Minibinder Mutations Against a Uma2 Family Endonuclease

The target is a Uma2 family endonuclease from Planctomycetales, possibly one domain of the full protein: MSVPSQHTTFTPEDLLHVPDGKSFELVHGQLVEKNMGFESSFVGLQLSFFLVRYCYSKGLGWVLPADASYQCFADDPTKVRKPDVSFIQASRLAASQRPTGHCQIAPDLAVEVVSPNDLFEDVSRKVDEYLAAGVRLVWVIDPKAERVFIYRHDESATILTNKDSLDGEDVVPGFLCAIADLFKPPAGVEAE
The starting design is a minibinder of 64 residues: MYVVGVIISMNEKGEMEPLTVDEYVKKYGLKAEYELIEKNGKKYKKILVEYDDGSKVDFTVREN

The site on the target combines a helix carrying F120, E121, S124, V127, D128 and L131 with strands that include R147, F149, Y151 and the run from S156 to L160. E155 sits in a loop just before that run. The binder lays its first strand and the loop before it along E155 to I159, pairing backbone to backbone, while its fourth and fifth strands reach F120, R147 and F149. Every structure and every outcome below is a prediction model's reading of the interface; nothing here has been measured in a laboratory.

The starting design is the first incumbent, the design each mutation is compared with until another replaces it. Y51, on strand 4 of the binder, rests against the target's R147. What happens with Y51R, which puts a positive charge there? Predicted binding is strongly reduced, and the incumbent stays. The model no longer settles on a placement for the binder, so there are no new contacts to read. A likely reason is repulsion between two arginines, where an aromatic ring had sat comfortably beside one.

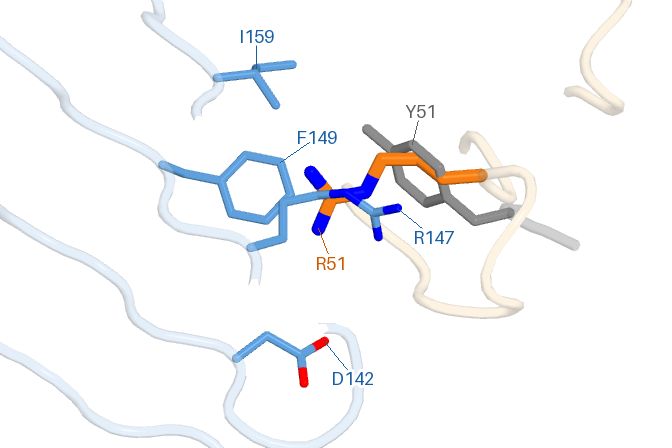
Y51R laid onto the earlier design's pose, with the old side chain in gray, the new one in orange and target residues D142, R147, F149 and I159 in blue. The close-ups each come from a single predicted structure, whose polar contacts are dashed; the text goes by what most predictions agree on, which may be fewer bonds.

I7, on the binder's first strand, places its side chain against the target's I159, one greasy residue on another. How does the design respond to I7Q, which is similar in length but polar? It is expected to reduce affinity by a large margin, so the incumbent is kept. Again the binder has no dependable predicted position. The amide of glutamine probably suits a nonpolar neighbor poorly.

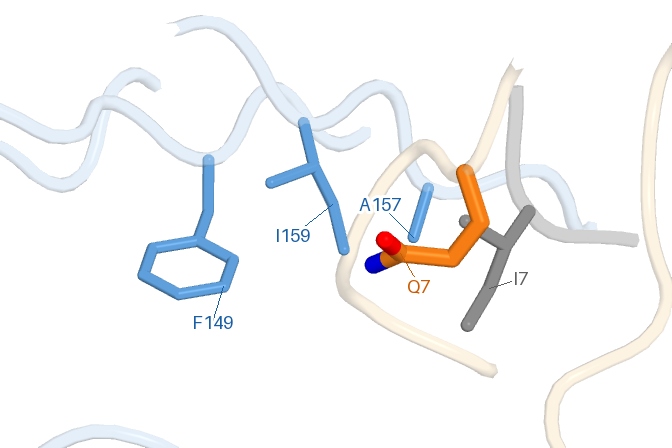
I7Q laid onto the earlier design's pose, near target residues F149, A157 and I159.

V3 lies in the binder's opening loop and makes only slight contact with the target's E155. Can V3K, a basic residue near an acidic one, change the interface? The prediction is a much weaker binder, and the incumbent remains. Opposite charges might have been expected to attract, yet the model finds no reliable arrangement, and the known contacts don't explain why.

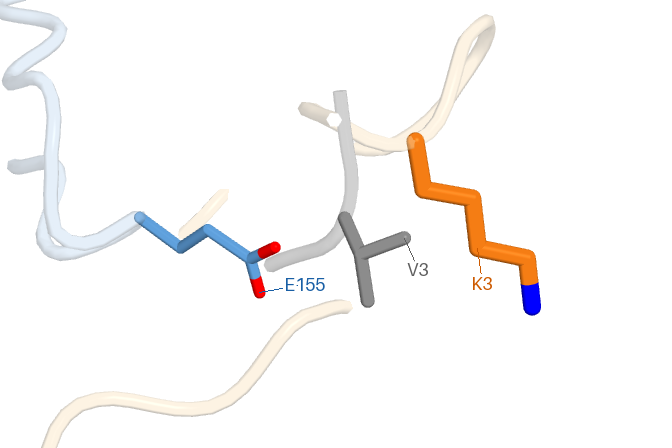
Close-up of V3K, with target residue E155.

Returning to position 51, where tyrosine lies against the target's R147, what does Y51K do? Lysine is also basic, but differs from arginine in shape. Predicted binding drops sharply, and the incumbent is unchanged. No trustworthy pose emerges here either. Since both basic residues fail in the model, positive charge facing R147 is the simplest shared explanation.

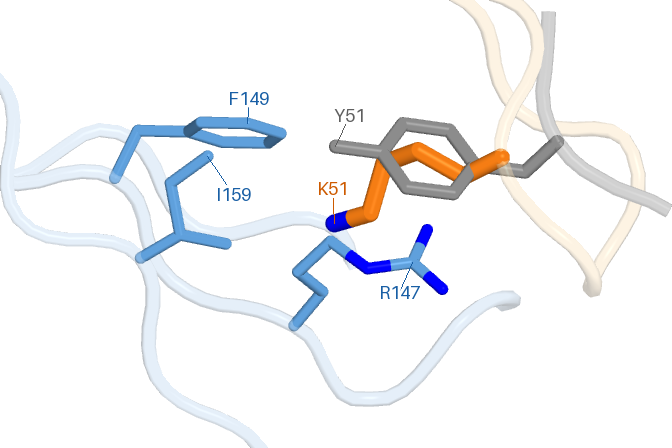
Y51K laid onto the earlier design's pose, with target residues R147, F149 and I159.

D58, on strand 5 of the binder, sits against the target's F120. D58N keeps nearly the same size and shape but removes the negative charge. Does the charge matter? Apparently so: affinity is expected to be greatly reduced, and the incumbent carries on. The binder's placement becomes uncertain, so the contacts can't show what the charge was doing. The inference is only that size and shape alone do not replace aspartate.

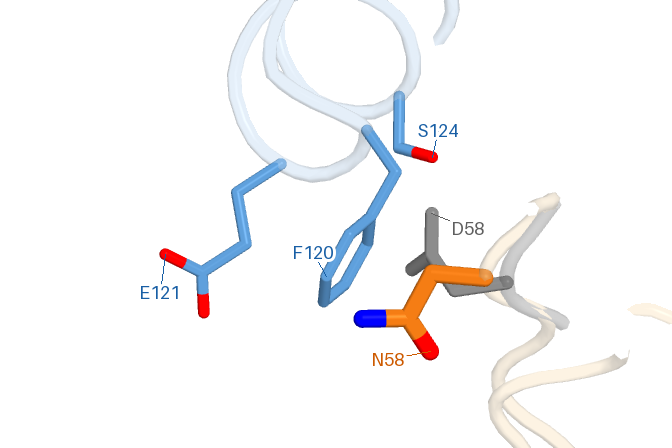
D58N laid onto the earlier design's pose, with target residues F120, E121 and S124.

Y2, in the opening loop, touches the target's D128, L131, Y151 and E155, and its side chain hydrogen-bonds to the backbone of R152 and S156. Y2L gives up the ring and the hydroxyl for a smaller, wholly nonpolar side chain. Is that a good exchange? Predicted binding is greatly improved, and the Y2L design becomes the incumbent. L2 now nestles among S124, V127, D128 and Y151, while elsewhere the binder's I8 gains contact with T158. The two hydrogen bonds are gone, so a plausible reason is that a compact greasy side chain fits beside V127 and Y151 better than the larger tyrosine.

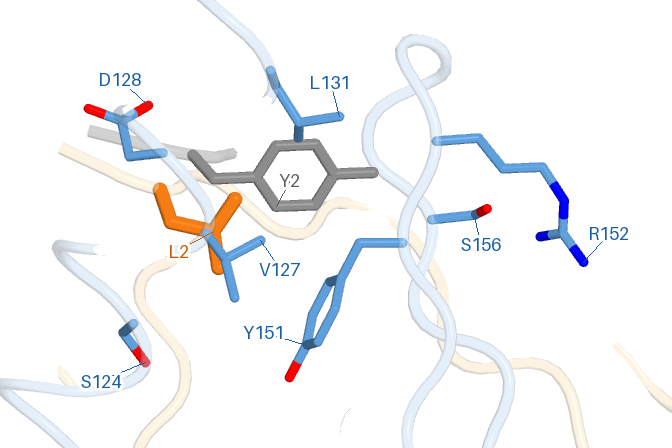
Close-up of Y2L, with target residues S124, V127, D128, L131, Y151, R152 and S156.

V6, at the start of strand 1, pairs through its backbone with the target's E155 and A157, and its side chain lies against S156. What follows from V6K, which leaves a backbone able to pair but adds a long, charged side chain? Binding is predicted to be far weaker, so the incumbent holds its place. The model gives no firm position for the binder. Perhaps the bulk and charge of lysine are hard to accommodate where a small nonpolar side chain had been.

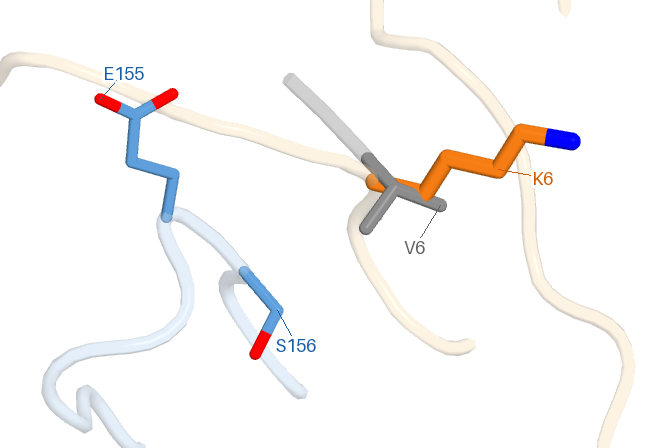
V6K laid onto the earlier design's pose, with target residues E155 and S156.

M1 contributes a hydrogen bond from its own backbone to the target's D128. Would M1K, with a basic side chain in an acidic neighborhood, alter the outcome? The mutation is expected to reduce affinity severely, and the incumbent stays in place. No settled interface is predicted. The contacts offer no clear reason: a lysine backbone could in principle make the same bond, and its charge is opposite to that of D128.

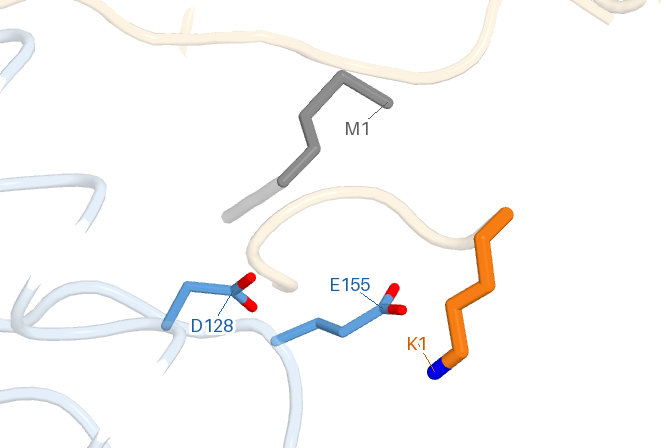
M1K laid onto the earlier design's pose, with target residues D128 and E155.

V57, on strand 5, sits against two target phenylalanines, F120 and F149. How does V57E, an acidic residue between aromatic rings, compare? Much worse, by the model's estimate of binding; the incumbent is retained. The pose is again too uncertain to list new contacts. Placing a negative charge in a greasy spot is the likely cost.

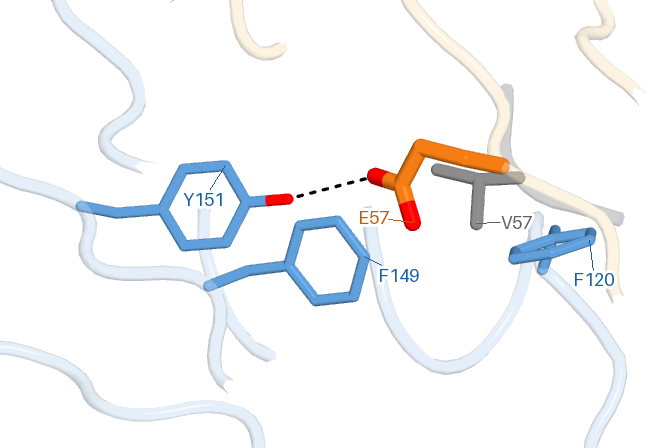
Close-up of V57E, with target residues F120, F149 and Y151.

In the incumbent, the side chain of D58 hydrogen-bonds to S124 and to the backbone of E121, both on the target's helix. D58Y offers a large aromatic side chain instead. Can it make up for losing the acid? Predicted binding is strongly reduced, and the incumbent is not replaced. This time there is a pose to inspect: Y58 lies against F120 and E121, but both of aspartate's hydrogen bonds are missing. Their loss is the probable reason, with ring contact apparently not enough to compensate.

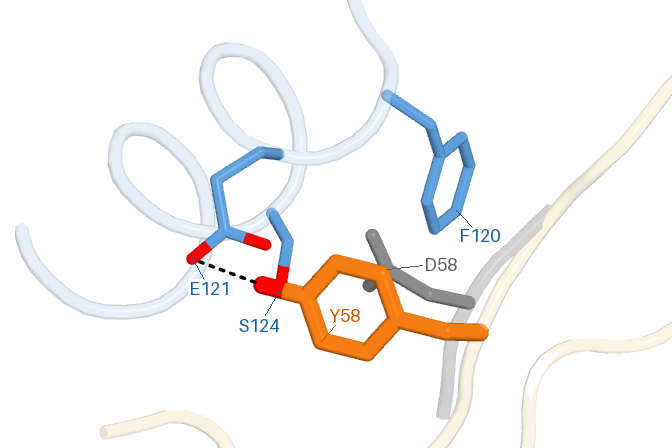
Close-up of D58Y, with target residues F120, E121 and S124.

V4, in the opening loop, rests on the target's A157. What does V4Q do, with a longer and polar side chain? It is expected to reduce affinity heavily, leaving the incumbent as before. The model cannot place this variant with confidence. Alanine gives a polar amide little to bond with, which may be why valine is preferred.

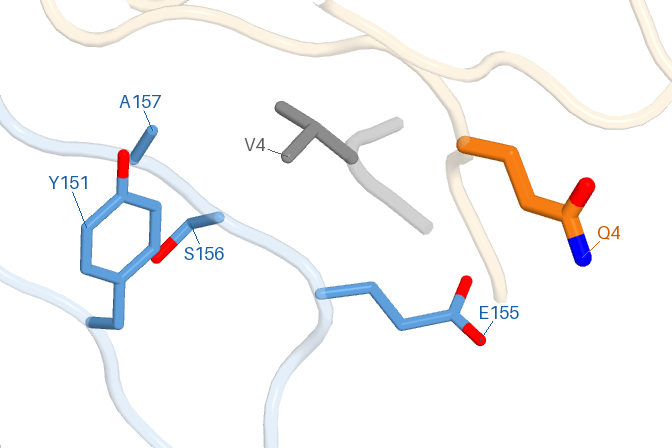
V4Q laid onto the earlier design's pose, with target residues Y151, E155, S156 and A157.

I8, on strand 1, pairs its backbone with the target's A157 and I159, and its side chain touches T158. Does I8W, a much larger side chain, make a difference? Predicted binding is essentially unchanged, so the mutation is not carried forward. W8 keeps the same backbone pairing and the same contact with T158. Around it, L48 and K56 gain contact with F120, while V57 loses its contact there and V6 loses its backbone bond to E155. These gains and losses may roughly cancel.

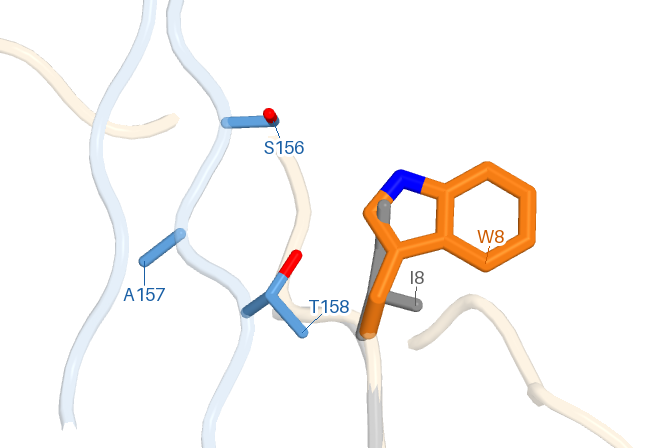
Close-up of I8W, with target residues S156, A157 and T158.

At position 7, isoleucine still covers the target's I159. Does I7N, shorter than glutamine but likewise polar, behave differently? It does not: a large loss of affinity is predicted, and the incumbent continues. The pose is lost, as with I7Q. Two polar side chains of different length fare alike, which points to polarity as the common problem.

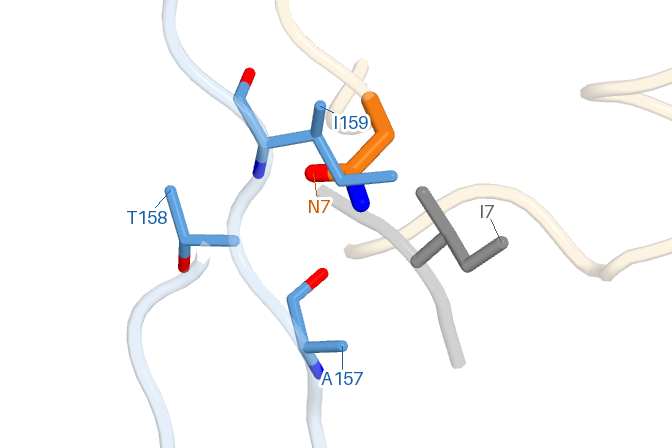
I7N laid onto the earlier design's pose, with target residues A157, T158 and I159.

G5, the last loop residue before strand 1, has no side chain and pairs through its backbone with the target's E155. What might G5S add with its small hydroxyl? Predicted binding is improved, and the design with both L2 and S5 becomes the incumbent. S5 keeps the backbone pairing and adds a hydrogen bond to E155 from its side chain. That extra polar contact is the likely source of the gain.

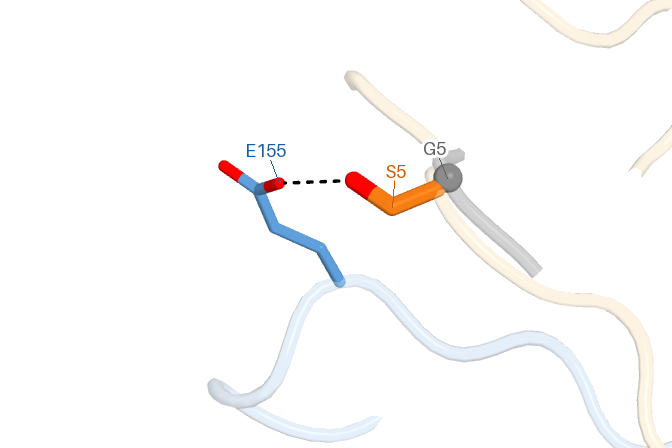
Close-up of G5S, with target residue E155.

L2 now touches S124, V127, D128 and Y151. What if it is trimmed to valine, L2V, still nonpolar but shorter? The change is expected to reduce affinity, though not as drastically as many of the others, and the incumbent keeps L2. V2 still meets V127, D128 and Y151 but no longer reaches S124; elsewhere, Y51 gains contact with F149. The smaller side chain probably fills the site less well.

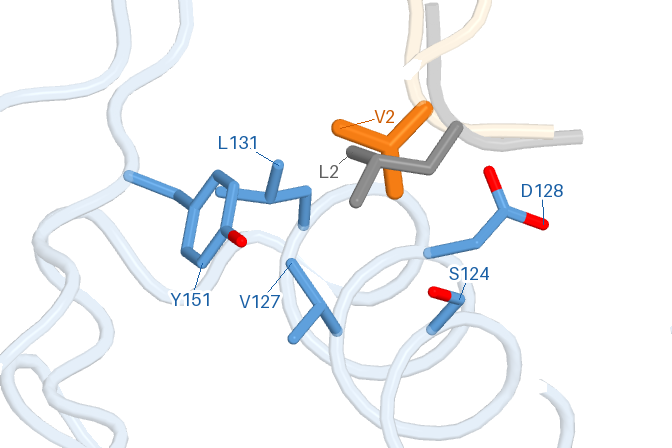
Close-up of L2V, with target residues S124, V127, D128, L131 and Y151.

D58, in this incumbent, sits against F120 and hydrogen-bonds to S124. Could D58L, a nonpolar side chain beside an aromatic one, serve as well? Predicted binding is reduced, and the incumbent stands. L58 touches F120 and E121 but cannot make the bond to S124. Y51 gains contact with F149 and V4 with Y151, yet these don't offset the change. The missing hydrogen bond is again the plausible cost.

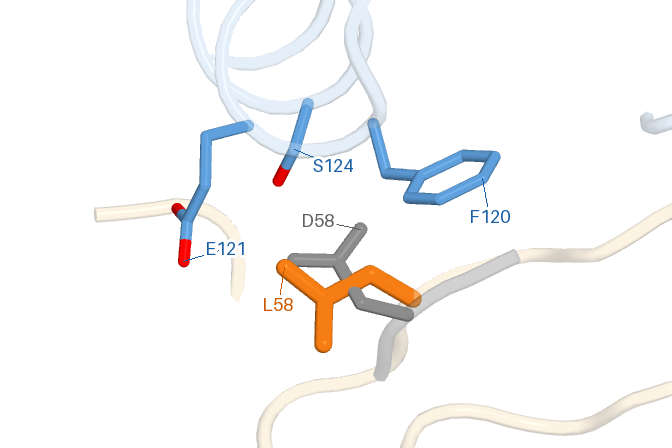
Close-up of D58L, with target residues F120, E121 and S124.

The best design overall is therefore the starting sequence with Y2L and G5S, and its predicted binding is far better than the start: MLVVSVIISMNEKGEMEPLTVDEYVKKYGLKAEYELIEKNGKKYKKILVEYDDGSKVDFTVREN

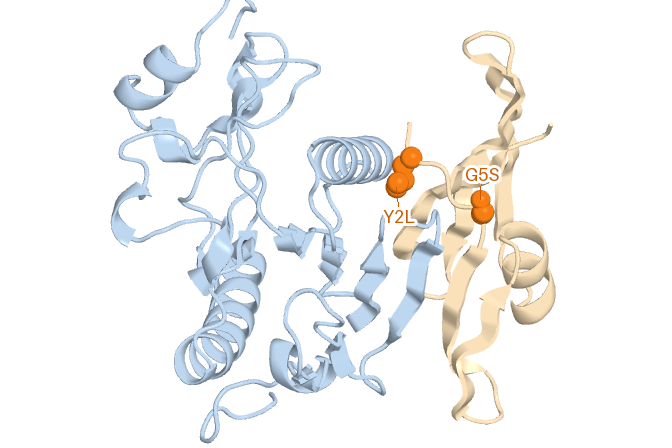
The whole final complex, with the target in pale blue, the binder in pale orange and the side chains that differ from the start as orange spheres.

What does this target want from a binder? The predictions favor a first strand whose backbone pairs with E155, A157 and I159, with nonpolar side chains at positions 4, 6 and 7; each polar or charged replacement tried there is costly. Position 8 is more tolerant, accepting isoleucine or tryptophan about equally. Position 2 favors leucine, with tyrosine and valine both ranking lower, and position 5 favors a small side chain that can hydrogen-bond to E155.

On the other side of the site, position 57 favors a nonpolar residue facing F120 and F149. Position 58 favors aspartate: asparagine, tyrosine and leucine all rank lower, and where a pose is available, the bond to S124 is lost. Position 51 favors tyrosine beside R147, and basic residues there are best avoided. Lysine is also disfavored at positions 1 and 3, for reasons the contacts leave open. D53 and R62, predicted to form salt bridges with R147 and E155, were never varied, so keeping them is sensible but untested.